A histidine on a loop of the target, a DUF86 domain-containing protein, is the landmark of this site: the starting minibinder both packs against it and hydrogen bonds to it. Beside that loop, the target's helices offer a nonpolar patch edged with charges.

Target sequence: MQSNNRDVASIWDMVQSIRRIQSFTNDQTFDEYLNDIRTISAVERQFEVLGEAARRISNEFRQAHPIIDWQRIVGLRNIVAHRYDEVRQDILWTIIHSELAPLLAQLESILPPLPNEQ

Starting binder, 75 residues: SEALKEFMKDFFRRQAEFMESFRAEFREENEDDDDDDDDDDDEEEDEEFMMSLLAELHVKAFFILLPEFLRKQAA

Predicted starting complex, target first:
Amino acid sequence: MQSNNRDVASIWDMVQSIRRIQSFTNDQTFDEYLNDIRTISAVERQFEVLGEAARRISNEFRQAHPIIDWQRIVGLRNIVAHRYDEVRQDILWTIIHSELAPLLAQLESILPPLPNEQ
Amino acid sequence: SEALKEFMKDFFRRQAEFMESFRAEFREENEDDDDDDDDDDDEEEDEEFMMSLLAELHVKAFFILLPEFLRKQAA
């Protein structure tokens, strides 16, 4: 029972990280993003937080929640951790705009209603 | 146009370099001169999954980045 509460907290950390990344890049074109070192650093940090939160989730929790594509999350984490400067931001930008929204929907589908926090 | 051709050539060159760099890093994590490397089918299946996911992301990247490029060309 204790591990389930910690797993749910990790899911919340993932949700928050995704929302932050989306908020940071919301109004930018790719060219603007590439020229915004502060935003790039913040995005990369939030991808690290996302990956660490995903890593903390127990195997039992993963097996109980197959609607979440866990293998894809692990794969994306490994790609994000890869260091190759020439195309790294192309890939991160692509993940931001093609992968994060479906992942967010999956994560939100298994959480209790959002806390009343604004 | 010549600008579009250069974009596509550069895009696919960068894609290939990323995939090879990622594959090399993945194999380095499993680098081992021990005698038991010859039957790591699970390792190859994981590599196959990762390279397939990368290929999918590169296709998505093309469709996401091409419009960005075209908008800059029209400006």
């Amino acid at each position: 029972m204790q591990s389930n509460n910690r797993d749910v907290a990790s899911i919340w950390d993932m949700v928050q990280s995704i929302r932050r990344i989306q908020s940071f890049t919301n109004d930018q074109t790719f060219d603007e993003y590439l020229n915004d070192i502060r935003t790039i650093s913040a995005v990369e940090r939030q991808f690290e937080v996302l990956g660490e939160a995903a890593r903390r989730i127990s195997n039992e929790f993963r097996q109980a929640h197959p609607i979440i594509d866990w293998q894809r999350i692990v794969g994306l984490r490994n790609i994000v951790a890869h260091r190759y400067d020439e195309v790294r931001q192309d890939i991160l930008w692509t993940i931001i705009h093609s992968e994060l929204a479906p992942l967010l929907a999956q994560l939100e589908s298994i959480l209790p209603p959002l806390p009343n926090e604004q | 146009s010549e600008a579009l051709k250069e974009f596509m050539k550069d895009f696919f060159r960068r894609q290939a370099e990323f995939m090879e760099s990622f594959r090399a890093e993945f194999r380095e994590e499993n680098e081992d001169d021990d005698d038991d490397d010859d039957d790591d089918d699970d390792e190859e299946e994981d590599e196959e999954f990762m390279m397939s996911l990368l290929a999918e992301l590169h296709v998505k990247a093309f469709f996401i980045l091409l419009p960005e490029f075209l908008r800059k060309q029209a400006a």

The binder's first helix follows the loop carrying target H82, Y84 and V87. Its second helix crosses target L76, I79 and I95 and reaches F30. All structures and binding outcomes here are computed predictions, and none has been measured in an experiment.

## Mutant 1: E17I/A61N

E17I/A61N is predicted to bind worse than the starting design. On the first helix, I17 still rests against target Y84 but cannot form the glutamate's hydrogen bond. On the second, N61 adds hydrogen bonds to target T94 and the D90 backbone, while binder F22 loses its backbone bond to target H82. The new bonds apparently do not repay the losses.

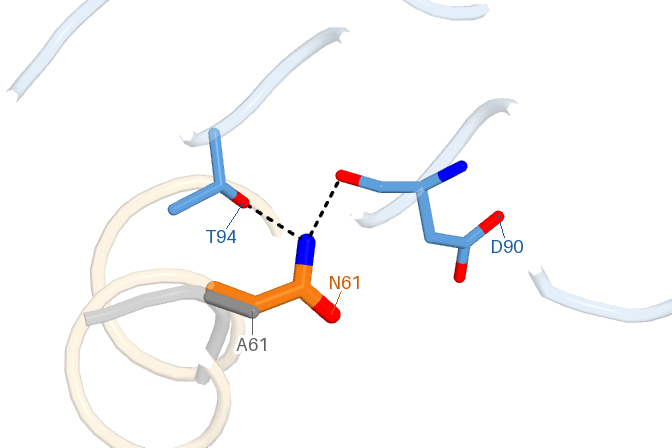
A61N beside target D90 and T94, with the old side chain gray, the new one orange and target residues blue. Here and below, any dashes link polar atoms that lie close in one sampled model; the text counts only contacts that most of the models share.

## Mutant 2: E17Y/A61T

Predicted affinity is about unchanged with E17Y/A61T, so the starting design stays. Y17 only grazes target Y84 and D85, giving up the hydrogen bond to Y84, while T61 bonds to target T94 and touches D90. Loss and gain may cancel.

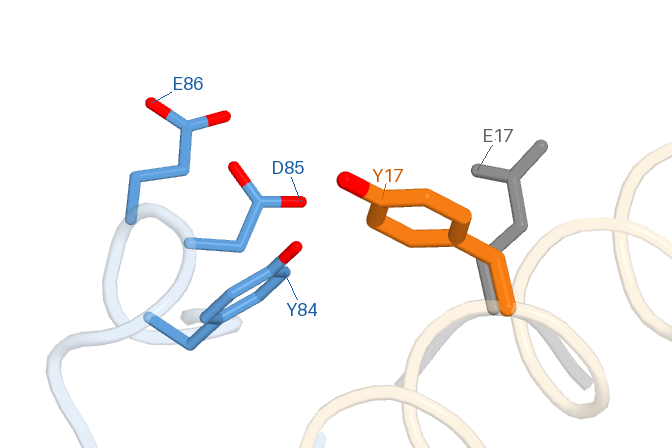
E17Y with target Y84, D85 and E86.

## Mutant 3: Q15H/D46Q

The calculation favors Q15H/D46Q, which becomes the running best. Q15 has no stable partner, whereas H15 reaches from the first helix to lie against target V87 and D90 and hydrogen bond to D90. Position 46 makes no lasting contact in either form. Histidine is thus the likelier contributor, although both changes arrive together.

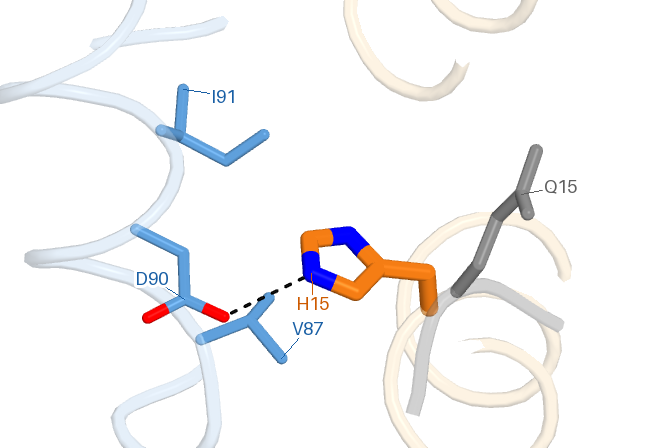
Q15H with target V87, D90 and I91.

## Mutant 4: A61V/E68D

Predicted affinity decreases with A61V/E68D. Valine extends alanine's contact with target T94 to D90 and I91. Farther along the second helix, E68 touches target T29 and F30 and bonds to the F30 backbone; the shorter D68 loses all this and sits near the like-charged target D31. Repulsion there or crowding at 61 could be responsible.

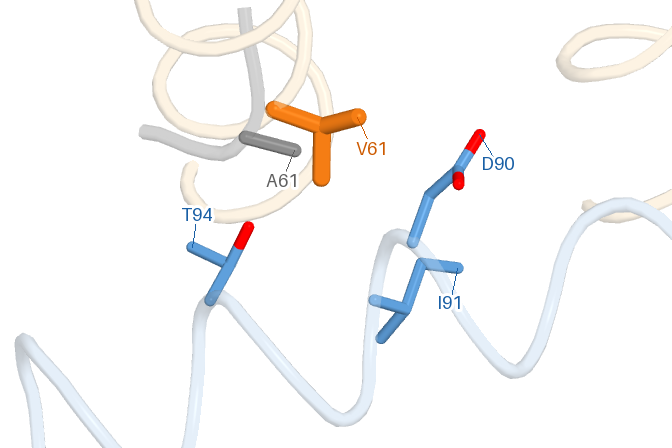
A61V with target D90, I91 and T94.

## Mutant 5: L54E/E56L

L54E/E56L is strongly disfavored by the calculation. The mutant cannot be placed reliably on the target, so its contacts are unknown. In the running best, L54 covers target I79 and E56 forms a salt bridge with target R72. The substitutions plausibly put a charge against a nonpolar surface while depriving the arginine of its partner.

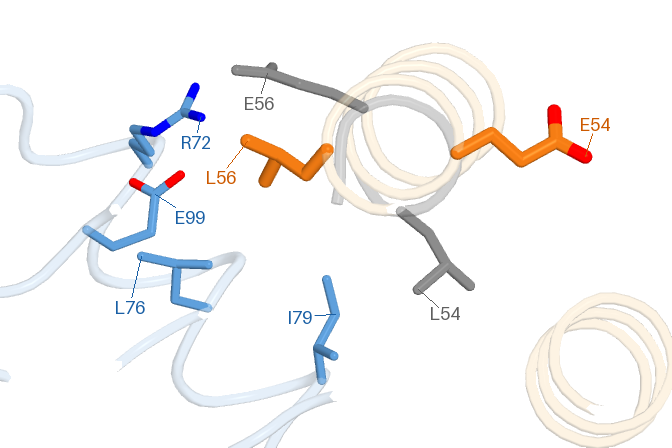
L54E/E56L laid onto the earlier design's pose, with target R72, L76, I79 and E99.

## Mutant 6: E17D/L65R

E17D/L65R is predicted to be harmful. D17 loses the hydrogen bond to target Y84 and lies near the negative E86. R65 keeps leucine's contact with target F30 and forms a salt bridge with D90, but binder E68 lets go of F30. The added ion pair seems insufficient to offset these changes.

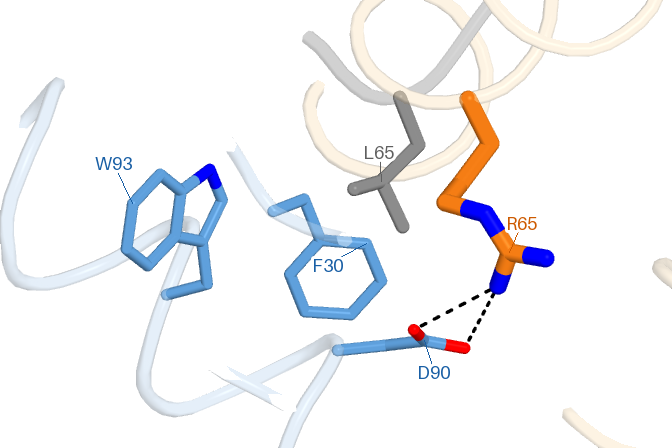
L65R with target F30, D90 and W93.

## Mutant 7: L53I/L57V

L53I/L57V is predicted to be harmless, leaving the running best in place. Both leucines lie mid-interface over target L76 and I79. I53 merely brushes that surface, and V57 touches target I91 instead. The contacts do not explain why this thinner packing costs so little.

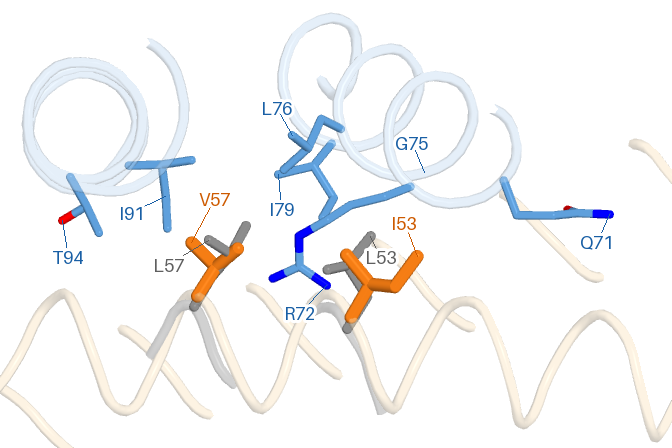
L53I/L57V with target R72, G75, L76, I79 and I91.

## Mutant 8: L57I/L65V

The calculation disfavors L57I/L65V. I57 keeps target I95 but trades L76, I79 and E99 for I91 and T94. V65 still meets target F30 and D90, though binder E68 loses its bond to the F30 backbone. Since mutant 7 tolerates a similar shift at 57, the smaller side chain at 65 may share the blame.

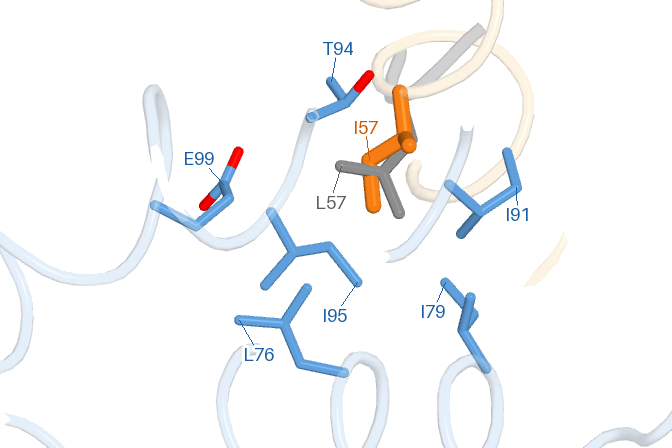
L57I with target L76, I79, I91, T94 and I95.

## Mutant 9: H15Q/F18Y

With H15Q/F18Y, the binder is predicted to bind worse. Restoring glutamine removes the contacts with target V87 and D90, consistent with a useful role for H15. Y18 stays against the target's H82, Y84 and V87 but exchanges I79 for I91, so its hydroxyl may carry a separate cost.

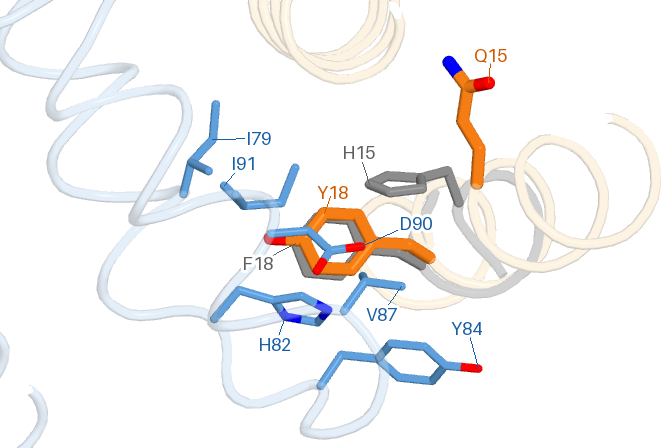
H15Q/F18Y with target I79, H82, Y84, V87, D90 and I91.

## Mutant 10: R14G/L57R

R14G/L57R lowers predicted affinity. Glycine forfeits the salt bridge from R14 to target D90 and may loosen the first helix. R57 pairs with target E99, but it leaves L76 and brings positive charge close to R72, in surroundings that probably suit leucine better.

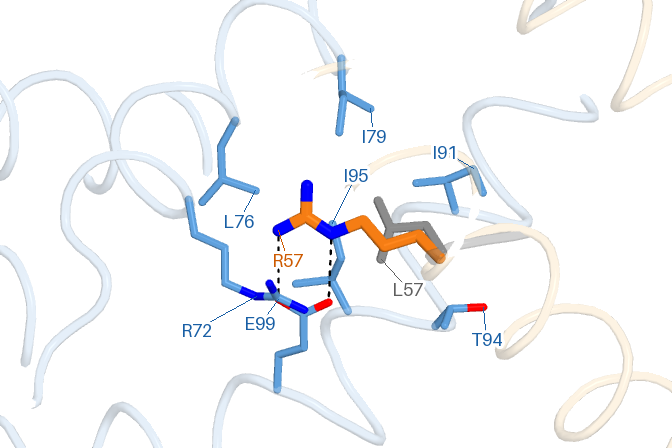
L57R with target R72, L76, I79, I95 and E99.

## Mutant 11: E25K/L53F

The calculation is indifferent to E25K/L53F, and neither substitution is kept. K25 still leans on target H82 without the glutamate's hydrogen bond. F53 retains leucine's partners and adds target E99, while binder L57 loses target L76 and I95. The ring appears to fit, partly at its neighbor's expense.

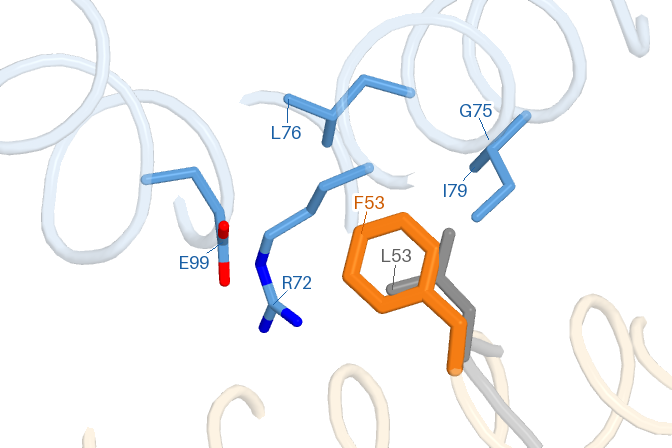
L53F with target R72, G75, L76, I79 and E99.

## Mutant 12: F49Y/A61G

F49Y/A61G leaves predicted affinity much the same and is not carried forward. Y49, on the second helix, keeps the contact with target Q71 and adds a hydrogen bond to the R72 backbone. G61 scarcely reaches target T94. Either both changes are minor or they offset each other.

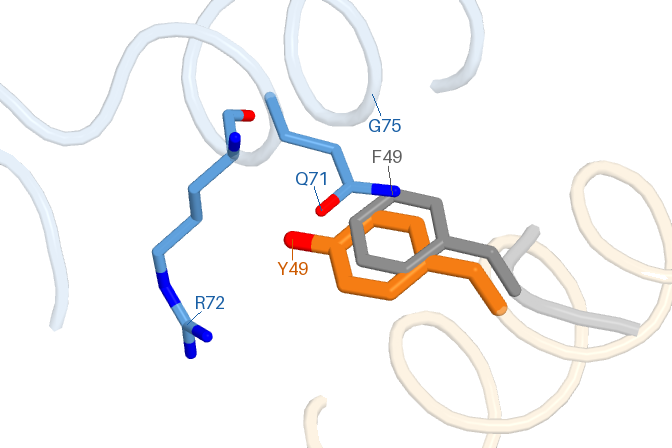
F49Y with target Q71, R72 and G75.

## Mutant 13: L57T/I64Y

Predicted affinity decreases sharply with L57T/I64Y. T57 abandons target L76, I79, I95 and E99 for I91. Y64 keeps target T94 and H97, adding S98 and a bond to the H97 backbone. The similarly shaped valine is tolerated at 57 in mutant 7, which suggests that threonine's polarity matters, though the bulkier Y64 cannot be cleared.

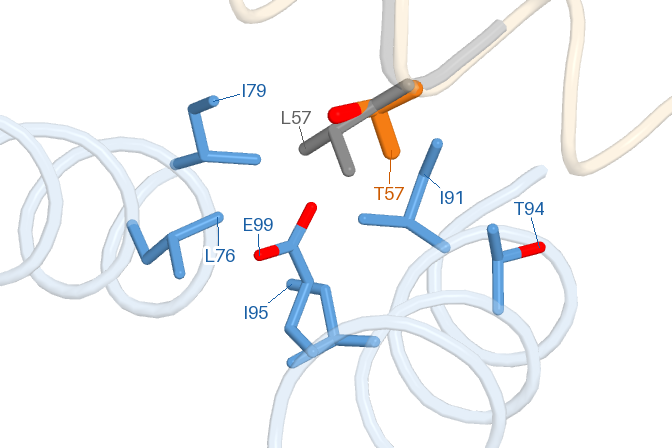
L57T with target L76, I79, I91, I95 and E99.

## Mutant 14: E25G/E68T

E25G/E68T is disfavored by the calculation. Glycine removes both the packing and the hydrogen bond from position 25 to target H82. T68 gives up target T29 and F30 for a glancing contact with D31. Each helix loses a foothold, and either loss could account for the result.

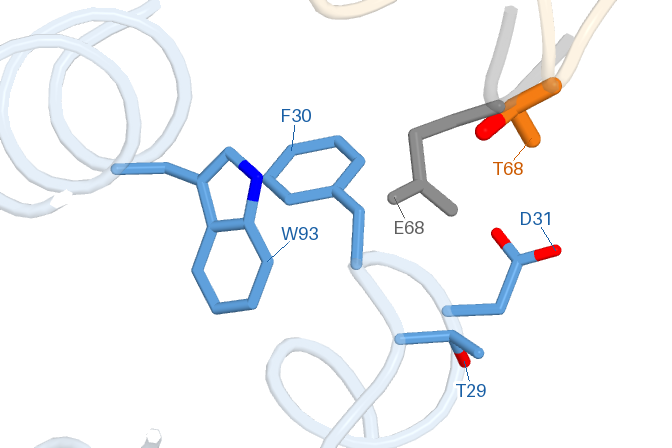
E68T with target T29, F30, D31 and W93.

## Mutant 15: E17D/A61V

E17D/A61V is predicted to bind far worse. No trustworthy arrangement of the complex emerges, so there are no new contacts to read. Each substitution has already appeared in a disfavored mutant. Losing the bond to target Y84 may compound a poor fit for valine beside target T94.

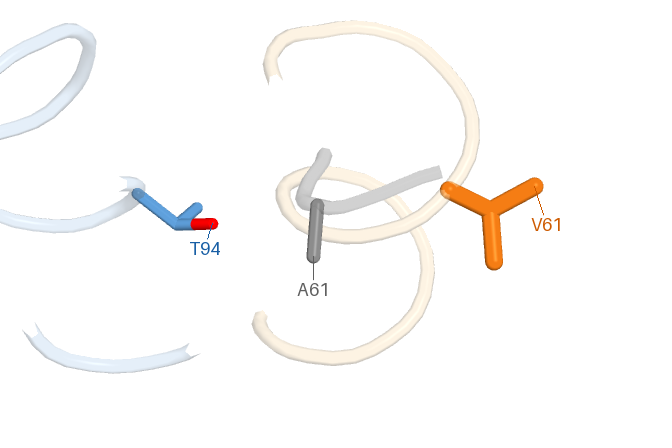
A61V laid onto the earlier design's pose, with target T94.

## Mutant 16: M19S/L65F

Predicted affinity increases with M19S/L65F, making this the new running best. F65 keeps leucine's contacts with target F30 and D90 and also reaches W93, while position 19 has no stable target contact before or after. Aromatic packing is the likely gain, although an indirect effect of S19 is possible. The improvement comes despite lost hydrogen bonds from H15 to target D90 and from E17 to target Y84.

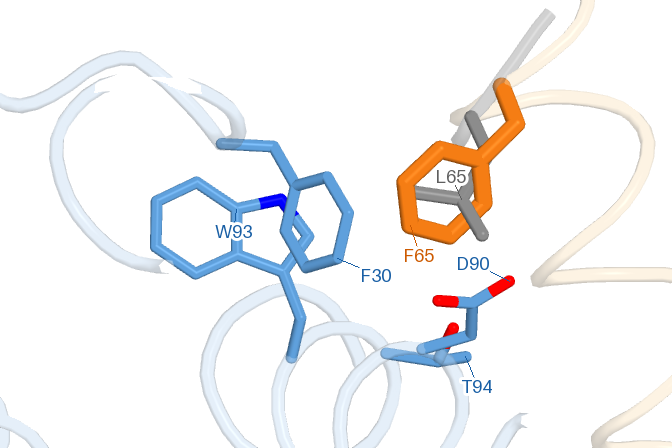
L65F with target F30, D90, W93 and T94.

## Mutant 17: L53W/H58Q

L53W/H58Q is predicted to be neutral and is not adopted. W53 leaves target G75 and extends to I95 and E99, while position 58 only skims target I91 in either form. Binder F18 and L54 lose target I79, and L57 loses target L76, so the large ring seems mainly to redistribute packing.

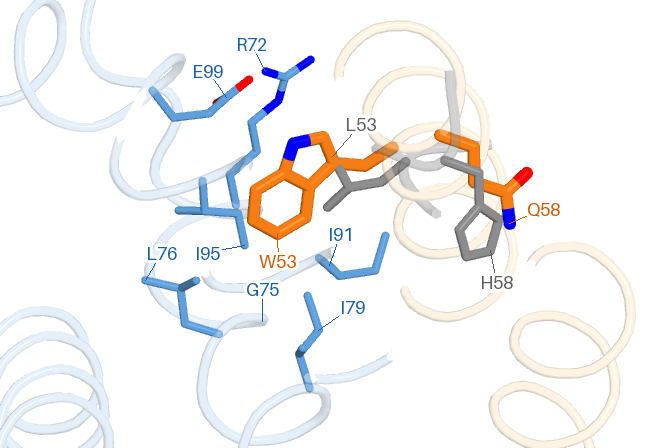
L53W/H58Q with target R72, L76, I79, I91, I95 and E99.

## Mutant 18: A16F/M50I

A16F/M50I makes little difference to predicted binding, and the running best stands. Neither alanine nor phenylalanine at 16 engages the target steadily. I50 keeps methionine's contact with target I79 but drops G75, which suggests some latitude in side-chain shape here.

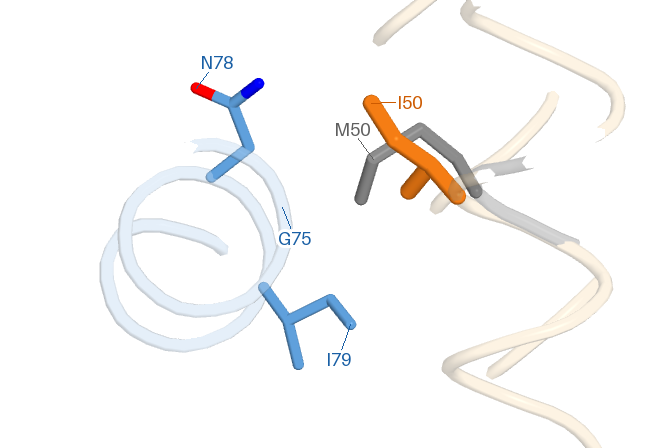
M50I with target G75, N78 and I79.

## Mutant 19: L57Y/K60Q

L57Y/K60Q is predicted to be very harmful. Y57 retains leucine's partners and hydrogen bonds to target R72 and E99. Q60 replaces lysine's salt bridge to target E99 with hydrogen bonds to S98 and E99. The lost ion pair or a bulky, polar ring in the center may outweigh these bonds; binder R14 and F18 also lose some packing.

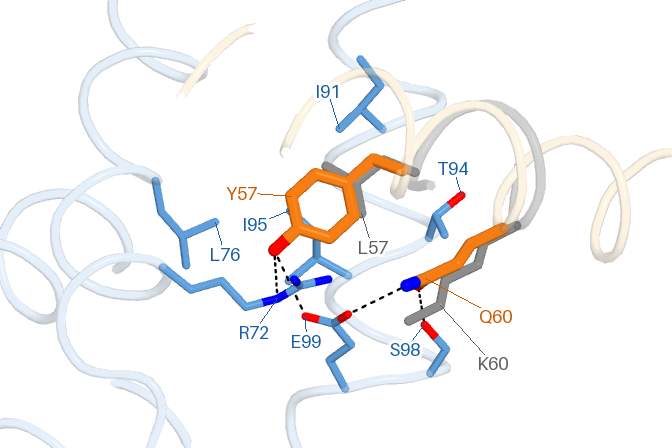
L57Y/K60Q with target R72, L76, I95, S98 and E99.

## What the target wants

The best design overall is mutant 16, which carries Q15H/M19S/D46Q/L65F. It is predicted to bind better than the start, and its interface is modelled with confidence.

Final sequence: SEALKEFMKDFFRRHAEFSESFRAEFREENEDDDDDDDDDDDEEEQEEFMMSLLAELHVKAFFIFLPEFLRKQAA

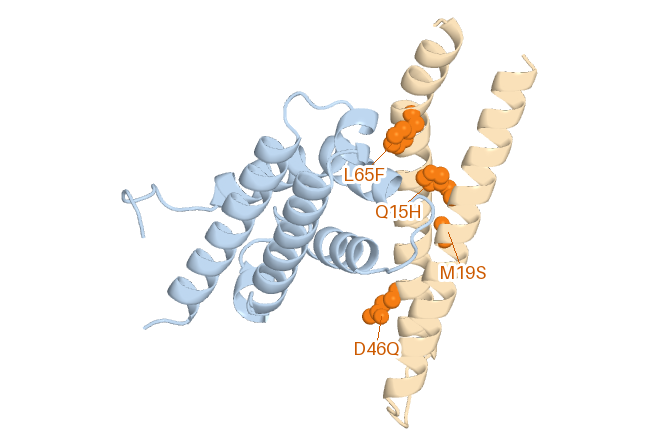
The final complex, with the target pale blue, the binder pale orange and side chains that differ from the start as orange spheres.

The predictions favor a nonpolar center, with binder M50, L53, L54 and L57 gathered around target I79. Position 53 accepts isoleucine or an aromatic ring without evident gain. Position 57 appears stricter: leucine is the safest choice, valine is tolerated, and mutants carrying isoleucine, arginine and especially threonine or tyrosine are disfavored. Position 61 is best left as alanine, though glycine and threonine pass. At 65, the favored design sets phenylalanine against target F30 and W93.

Along the target loop, the favored arrangement has binder H15 and F18 on target V87, with binder F18, S21, F22 and E25 surrounding target H82. Salt bridges line the edges, from binder R14 to target E86 and D90, E56 to target R72, K60 to target E99 and K72 to target D31.

The calculations argue against putting charge in the nonpolar center, removing the salt bridges at 14, 56 or 60, placing valine or asparagine at 61, and treating extra hydrogen bonds as progress in themselves. Because every mutant changes two positions, each single-residue preference remains an inference.